# Shaping a nanobody against an FMN reductase

Our target is the NADPH-dependent FMN reductase from Bacillales.

Here is its sequence: MTDILLISGSPSAFSRSDIVLSYIGMLLEESGRSFDIVSVRDFPAEVLAQGLFQHQSISEFSKKVAEAEKIVIASPVYKASYTGVLKALLDLLPQEAFLDKPLLPVAVGGTVFHLLSIEYSFKPLFSSLGCTSILKGVYAVDSQIHKVDGITDSALAERISGEVNKLLSV

Here is our starting nanobody, numbered sequentially rather than by an antibody scheme: DVQLVESGGGLVQPGGSLRLSCAASESIKNILLLAWYRQGPGEQRELVAVINSKGTTEYADSVKGRFTISRDNAKNMVYLLMSNLRPEDTAVYYCNRQVNGPWGQGTQVTVSS

Computed backbone of the complex, before any changes:
């Protein structure tokens, strides 16, 4: 049984949202917690674009979601929201896929003006999938995350640790 | 803590090839991002290549088509195969998990005619 499932909504391997997700993975390792990782990049493009919900990759993903006790979803902010490719993947999950699963949303954007994307885009999506325990989440601005040195902003690092600790305690 | 140790650097002529290795002290299976970086003389460290836990890769424009990053989760190894080397590829190369330091000693690559 996988304790925590980490889901990356980034279409790019060079994303700052994946750096935050990697940092969370490191914190989970330090806490002795098991986890698995799924990325939108792991799926054939035609599966997502054509909504092939019966494809084997989707049934495997749905099984991982069902087996996980807790979820972390990280996405860059595209157009004040999560990525379209993340939406395309989550659209293929069964009804109530996130029921009874505490969920930590993570968003990384270029501007502080999109910090409400978690409240007004991410959380409504996760609620529609049956999630009733959605944490406050982490919104980070690109400048707080260095592609070479990682998370150099101590206030951001503390917010991430605090949200992870809350996730682990529920 | 996962420790990452670089090796395989050396002196090569322009157009040559070299394979760098990064040995991990623990399992890398669930390390989402592993990357190679480099720092030339008097330069800032820059990202060269990244590979995620599923083997998906991305490269800096300056090395695209010439360098290949790979990972072998069974052996806890990350590799950087460098082909068609140029003098501007001269640098100390580092392997890290793209979250923060600390940095290892690195491995020196020198491309000189």
């Amino acid at each position: 049984m996988t304790d925590i499932l980490l889901i990356s909504g980034s279409p790019s391997a060079f994303s700052r949202s994946d750096i935050v997700l990697s940092y969370i993975g490191m914190l989970l390792e330090e806490s002795g917690r098991s986890f698995d990782i799924v990325s939108v990049r792991d799926f054939p493009a035609e599966v997502l674009a054509q909504g092939l919900f019966q494809h084997q990759s989707i049934s495997e993903f749905s099984k991982k979601v069902a087996e996980a006790e807790k979820i972390v979803i990280a996405s860059p902010v595209y157009k004040a929201s999560y990525t379209g490719v993340l939406k395309a993947l989550l659209d293929l999950l069964p009804q109530e896929a996130f029921l009874d699963k505490p969920l930590l949303p993570v968003a990384v954007g270029g501007t502080v003006f999109h910090l409400l994307s978690i409240e007004y885009s991410f959380k409504p999506l996760f609620s529609s999938l049956g999630c009733t325990s959605i944490l406050k989440g982490v919104y980070a601005v690109d400048s707080q995350i260095h592609k070479v040195d990682g998370i150099t902003d101590s206030a951001l690092a503390e917010r991430i640790s605090g949200e992870v600790n809350k996730l682990l305690s529920v | 803590d996962v420790q990452l140790v670089e090796s395989g650097g050396g002196l090569v002529q322009p157009g040559g090839s070299l394979r760098l290795s990064c040995a991990a002290s623990e399992s890398i299976k669930n390390i989402l991002l592993l990357a190679w970086y480099r720092q030339g003389p008097g330069e800032q460290r820059e990202l060269v290549a990244v590979i995620n836990s599923k083997g998906t890769t991305e490269y800096a424009d300056s090395v695209k088509g010439r360098f290949t990053i790979s990972r072998d989760n069974a052996k806890n190894m990350v590799y950087l195969l460098m082909s068609n080397l140029r003098p501007e590829d001269t640098a100390v190369y580092y392997c890290n998990r793209q979250v923060n330091g600390p940095w290892g000693q690195g491995t020196q690559v020198t491309v000189s005619s």

Every structure and outcome we discuss is a computed prediction, and none has been checked by experiment.

## CDR1 and its neighbouring loops

We begin with leucine 32 to isoleucine in the binder's CDR1, and binding is expected to stay level with the starting design, our incumbent. Isoleucine keeps leucine's contacts with the target's helical Leu21 and Ser22 and strand residue Ile37, losing only Asp18. Either hydrophobic shape seems to fit, and leucine stays.

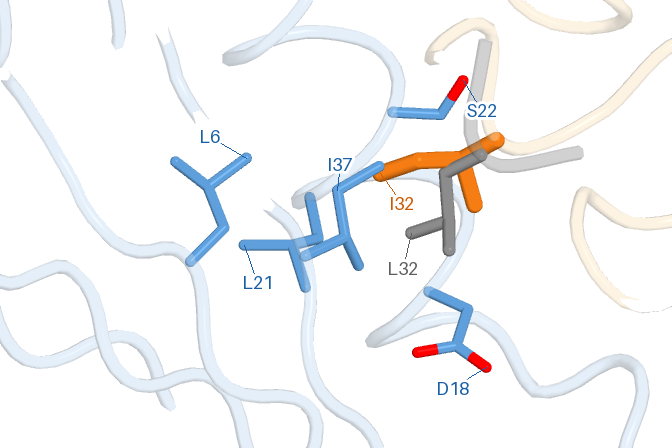
Leucine 32 to isoleucine, with the old side chain gray, the new one orange, and target residues including Leu21, Ser22 and Ile37 blue. These views use one predicted model apiece and draw its polar contacts as dashes; some don't hold up in repeat predictions, and the text doesn't count them.

For asparagine 30 to tryptophan, also in CDR1, the predicted result is parity with the incumbent. Asparagine hydrogen-bonds to the backbone of target Phe35. Tryptophan gives up that bond but lies against both Phe35 and Asp36, perhaps an even trade. We keep asparagine.

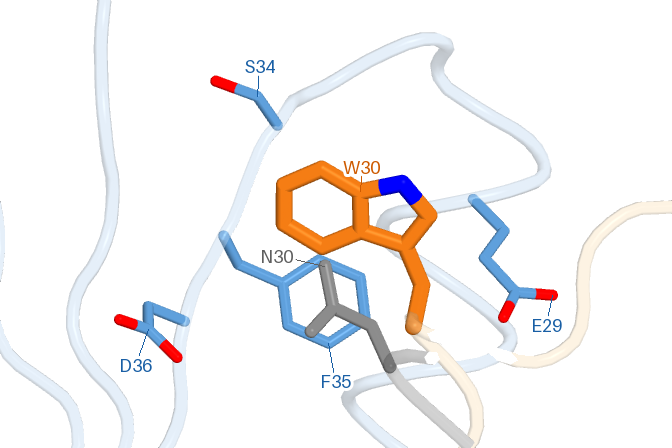
Asparagine 30 to tryptophan, beside target Phe35 and Asp36.

Changing valine 50 to threonine in CDR2 and asparagine 100 to isoleucine in CDR3 is neutral for modelled binding. The more polar threonine lets go of target Phe14, while isoleucine settles against target Tyr23 and Met26, which asparagine only grazes. Binder Val99 also changes partners. Gains and losses may cancel, and neither mutation is retained.

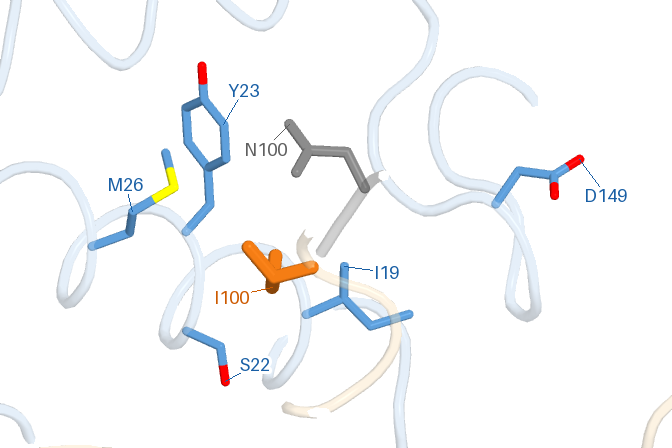
Asparagine 100 to isoleucine, with target Tyr23, Met26 and Asp149.

With leucine 33 to phenylalanine in CDR1, the binder is predicted to outperform the incumbent. Leucine touches target Asp18 and Ile19; the larger ring reaches from Asp18 and Ser22 across to Ile37, plausibly filling the space between helix and strand better. Binder Glu58 also gains a salt bridge to target Arg41, so some benefit may be indirect. This variant becomes the incumbent.

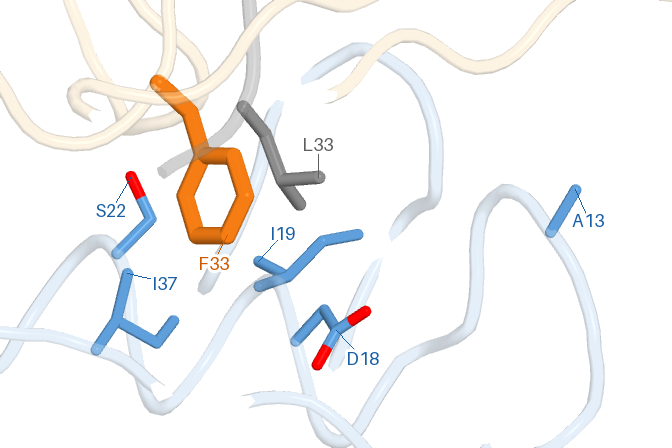
Leucine 33 to phenylalanine, among target Asp18, Ile19, Ser22 and Ile37.

## Around target Arg41 and Ile37

After glutamate 58 to leucine in CDR2, the binder shows a large loss in predicted affinity. Leucine still rests on target Ala13 and Phe14, but it loses Arg41 and has no charge to offer it. Binder Thr56 also loses its hydrogen bond to target Asp42. Hydrophobic contact seems a poor substitute for these polar links.

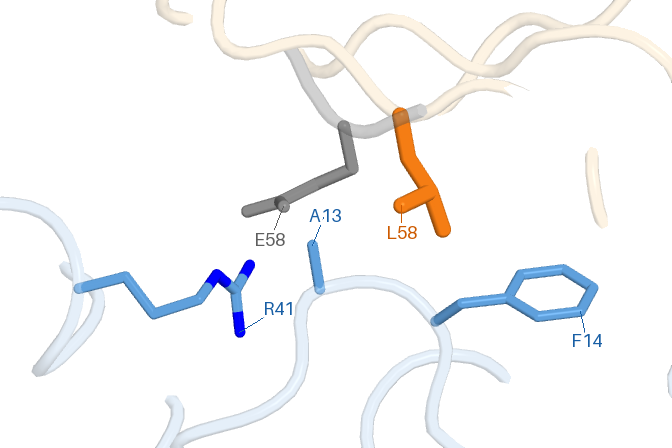
Glutamate 58 to leucine, with target Ala13, Phe14 and Arg41.

Once we combine leucine 32 to arginine with phenylalanine 33 to threonine, binding is expected to fall far below the incumbent's. The variant cannot be placed reliably on the target, so we have no new contacts to read. The original pair covers target Phe35 and Ile37, a nonpolar surface that probably suits neither a charge nor a small polar group, though we cannot separate the two effects.

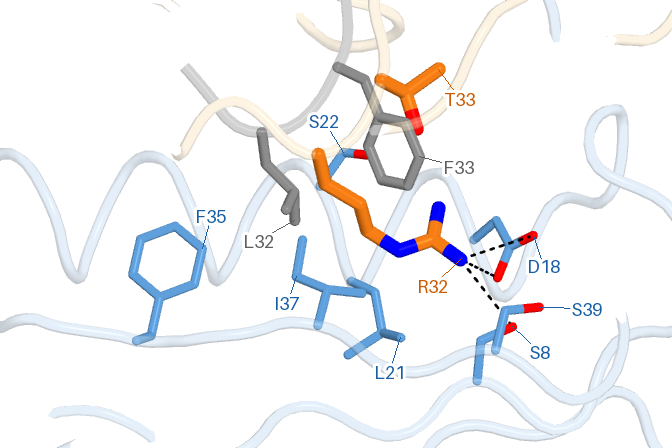
Leucine 32 to arginine and phenylalanine 33 to threonine, with target Asp18, Ser22, Phe35 and Ile37.

We examine glutamate 58 to methionine together with valine 99 to lysine, and the computed result is a loss of binding. Methionine holds only target Phe14, dropping Ala13 and the Arg41 salt bridge. In CDR3, lysine keeps target Met26 but loses Ser22, and binder Trp103 leaves target Val148. Either mutation could be responsible.

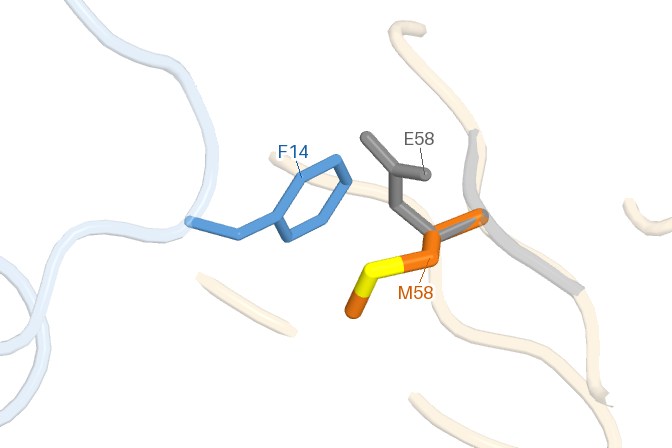
Glutamate 58 to methionine near target Phe14, with the old binder laid onto the new pose.

The leucine 32 to proline change hurts predicted binding. Proline touches the same target residues, Phe35 and Ile37, so its own contacts do not explain the result. Its ring restricts the backbone and may strain CDR1. Farther off, the backbone of binder Gln98 loses a hydrogen bond to target Ser22.

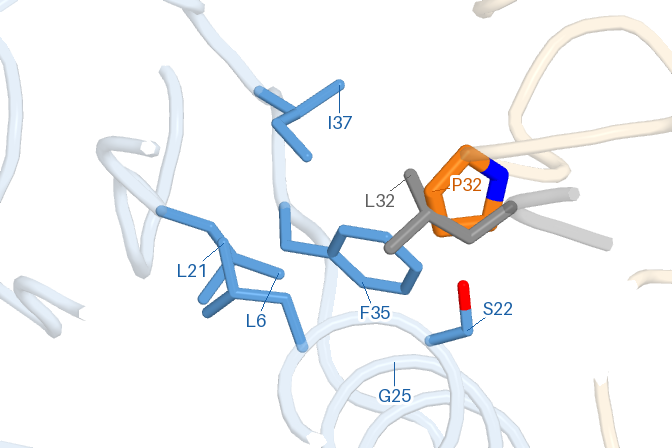
Leucine 32 to proline, facing target Phe35 and Ile37.

With leucine 32 to glutamate, valine 50 to methionine and serine 53 to lysine in place, the binder is predicted to underperform the incumbent by a wide margin. Met50 keeps target Phe14, and Lys53 gains a salt bridge to target Asp36. However, Glu32 loses target Phe35 and sets a charge against Ile37, while binder Glu58 loses target Arg41. New ion pairs apparently need not repay what is disturbed around them.

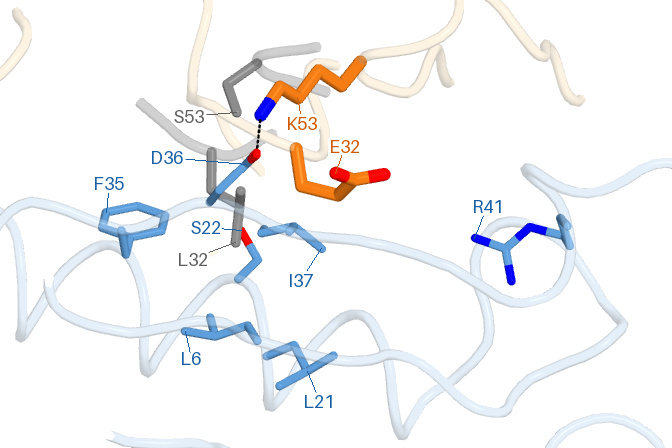
Leucine 32 to glutamate and serine 53 to lysine, with target Phe35, Asp36 and Ile37.

After isoleucine 31 to proline and threonine 56 to isoleucine, modelled affinity drops below the incumbent's. Binder Ile31 only brushes target Glu29, but proline could reshape CDR1, and nearby Phe33 does lose target Ile37. In CDR2, Ile56 leans on target Arg41 but lacks the hydroxyl that bonds to Asp42. We cannot say which matters more.

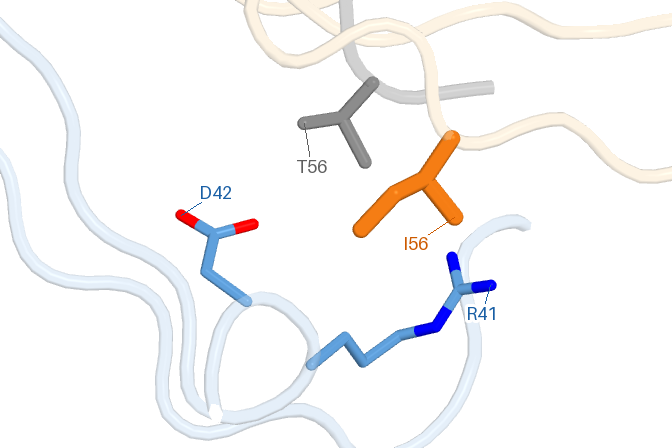
Threonine 56 to isoleucine, beside target Arg41 and Asp42.

When we consider serine 53 to alanine with glutamate 58 to tyrosine, binding is expected to decrease. Binder Ser53 has only a glancing contact with target Ile37 to lose. Tyrosine preserves the packing against target Ala13, Phe14 and Arg41 but cannot form the salt bridge, making the missing charge the likelier cause.

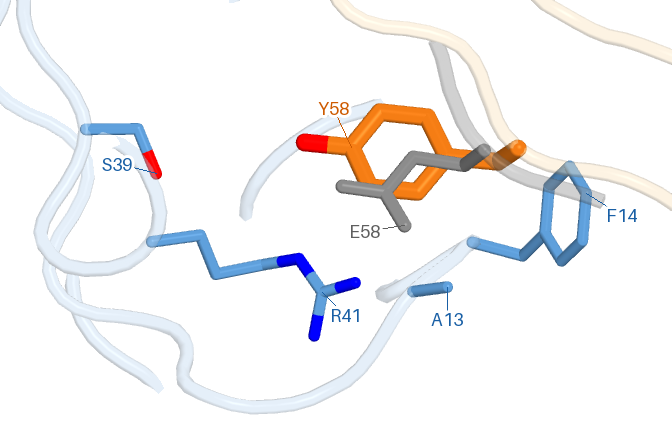
Glutamate 58 to tyrosine, among target Ala13, Phe14 and Arg41.

For glutamate 58 to valine alone, the prediction is a loss of binding relative to the incumbent. Valine reaches target Ala13 and Phe14 but not Arg41. As with leucine, removing the carboxylate appears costly even when nearby packing survives. Our incumbent still carries only the Phe33 mutation.

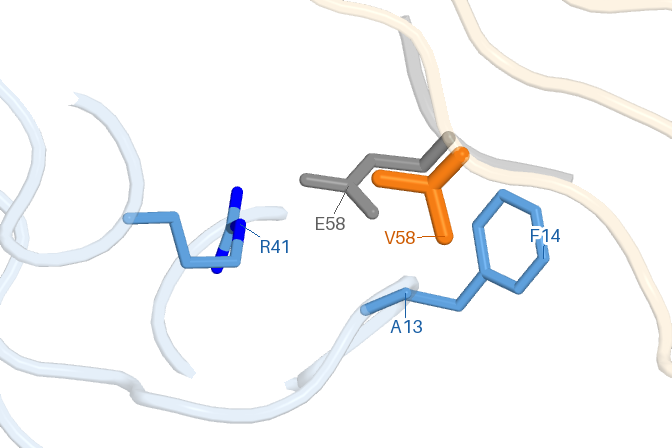
Glutamate 58 to valine, with target Ala13, Phe14 and Arg41.

## Around target Glu29 and Phe14

Changing arginine 97 to proline in CDR3 weakens computed binding. Arginine forms a salt bridge with Glu29 on the target's helix, whereas proline makes no lasting contact. Binder Asn30 picks up a hydrogen bond to Glu29, apparently too little to compensate. Both lost charge and a constrained backbone could contribute.

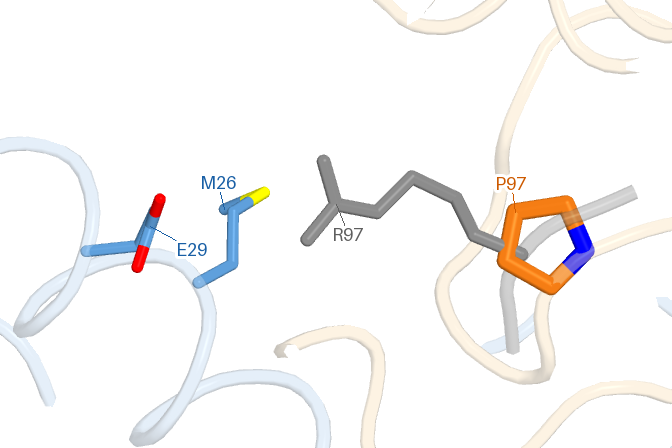
Arginine 97 to proline, near target Met26 and Glu29.

With tyrosine 59 to phenylalanine in CDR2, the binder is predicted to match the incumbent. Both rings merely skim target Phe14, so the hydroxyl seems to contribute little to the interface. We keep tyrosine.

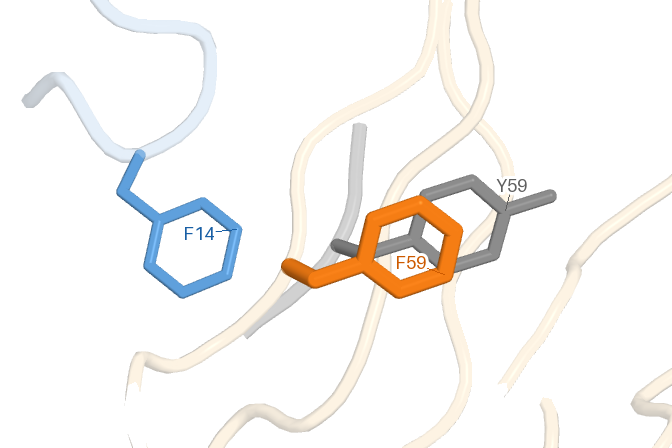
Tyrosine 59 to phenylalanine, near target Phe14.

After leucine 32 to serine, glutamate 58 to histidine and arginine 97 to tryptophan, expected affinity falls steeply. No trustworthy arrangement of the complex emerges, so we reason from what is removed: a hydrophobic contact with target Phe35 and Ile37, and the charged partners of target Arg41 and Glu29. Disturbing all three loops together is probably too much.

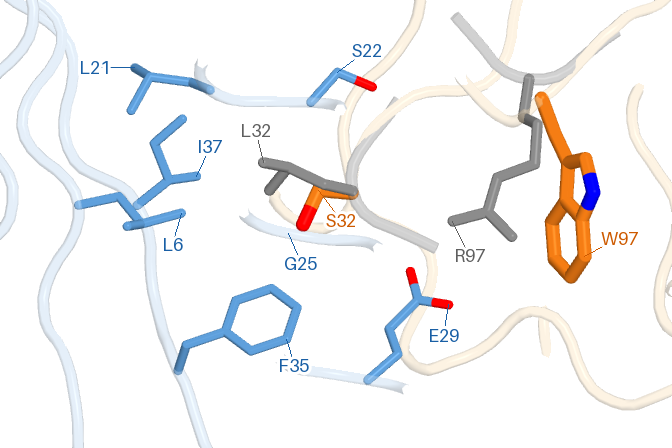
Leucine 32 to serine and arginine 97 to tryptophan, laid onto the earlier design's pose, with target Glu29, Phe35 and Ile37.

## CDR2 and target Asp42

Once serine 53 to tyrosine, threonine 56 to alanine and glycine 101 to alanine are combined, binding is expected to increase over the incumbent. Tyr53 lies against target Ile37 and hydrogen-bonds to Asp42, the partner that binder Thr56 gives up. Ala56 now touches target Phe14, while Ala101 in CDR3 only grazes target Met26.

The whole binder also shifts: its Leu32 trades target Phe35 for Leu21 and Ser22, and its Phe33 leaves target Ile37. Tyrosine's ring and hydroxyl look well suited to this partly nonpolar, partly charged surface, but no single mutation can take the credit. All three pass into the new incumbent.

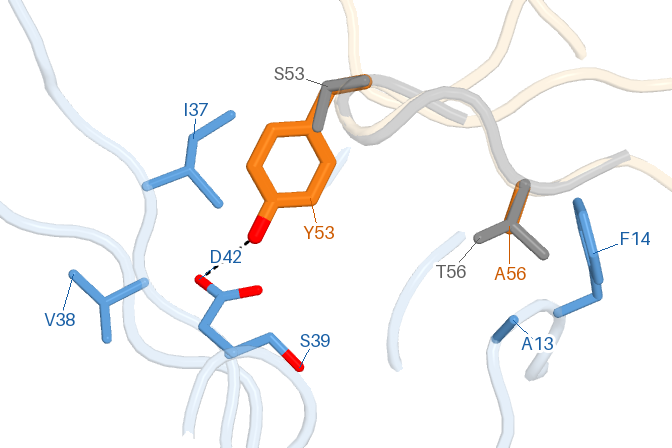
Serine 53 to tyrosine and threonine 56 to alanine near target Phe14, Ile37 and Asp42, with the old binder laid onto the new pose.

We examine leucine 32 to isoleucine with lysine 54 to glutamate, and the predicted result is a gain in binding over that incumbent. Ile32 keeps target Leu21, Ser22 and Ile37. Where lysine hardly reaches target Asp42, glutamate forms a salt bridge with neighbouring Arg41, and binder Asn52 gains a hydrogen bond to the backbone of target Ala13.

There are likely costs, since Glu54 sits near the negative Asp42 and binder Tyr53 loses its bond to that residue. Isoleucine alone is neutral in the starting design, which points to glutamate as the helpful mutation, although the background differs. We keep both.

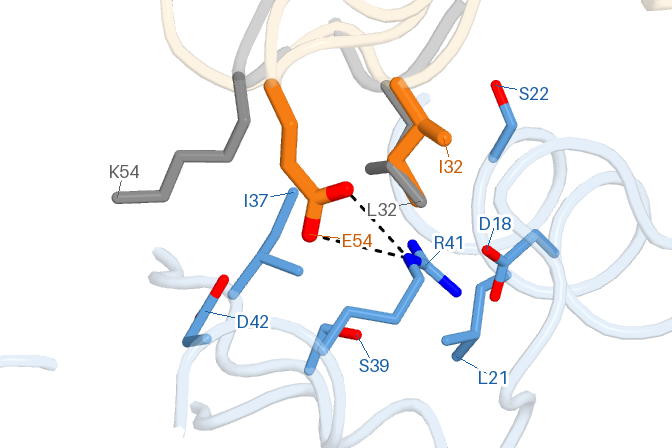
Leucine 32 to isoleucine and lysine 54 to glutamate, with target Leu21, Ser22, Ile37, Arg41 and Asp42.

## The whole interface

This variant is our best overall, predicted to bind far better than the start. It carries Ile32, Phe33, Tyr53, Glu54, Ala56 and Ala101.

Here is its sequence: DVQLVESGGGLVQPGGSLRLSCAASESIKNIIFLAWYRQGPGEQRELVAVINYEGATEYADSVKGRFTISRDNAKNMVYLLMSNLRPEDTAVYYCNRQVNAPWGQGTQVTVSS

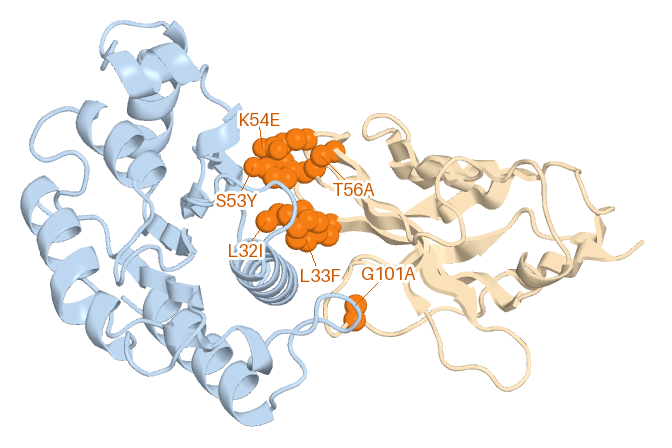
The final complex, with the target pale blue, the binder pale orange, and side chains that differ from the start as orange spheres.

So what does this target want? In CDR1, the predictions favor hydrophobic side chains: leucine or isoleucine at binder position 32, against target Leu21, Ser22 and Ile37, and phenylalanine at 33, which ends up against target Phe14, Asp18 and Ile19.

In CDR2, they favor acidic partners for the target's basic residues. Binder Glu54 pairs with target Arg41, while Glu58, that arginine's earlier partner, ends up paired with target Lys147. Tyrosine at 53 and alanine at 56 add packing, though they are supported only as a group with Ala101. In CDR3, the favored design keeps Arg97 opposite target Glu29, with Val99 lying along the same helix.

The predictions argue against proline at binder positions 32 and 97, and against trading Glu58 for an uncharged side chain. Less directly, because the mutations come in combinations, they discourage charged or small polar residues at 32 and 33. Overall, they favor a nonpolar patch across the target's helix and strand, with complementary charges on either side.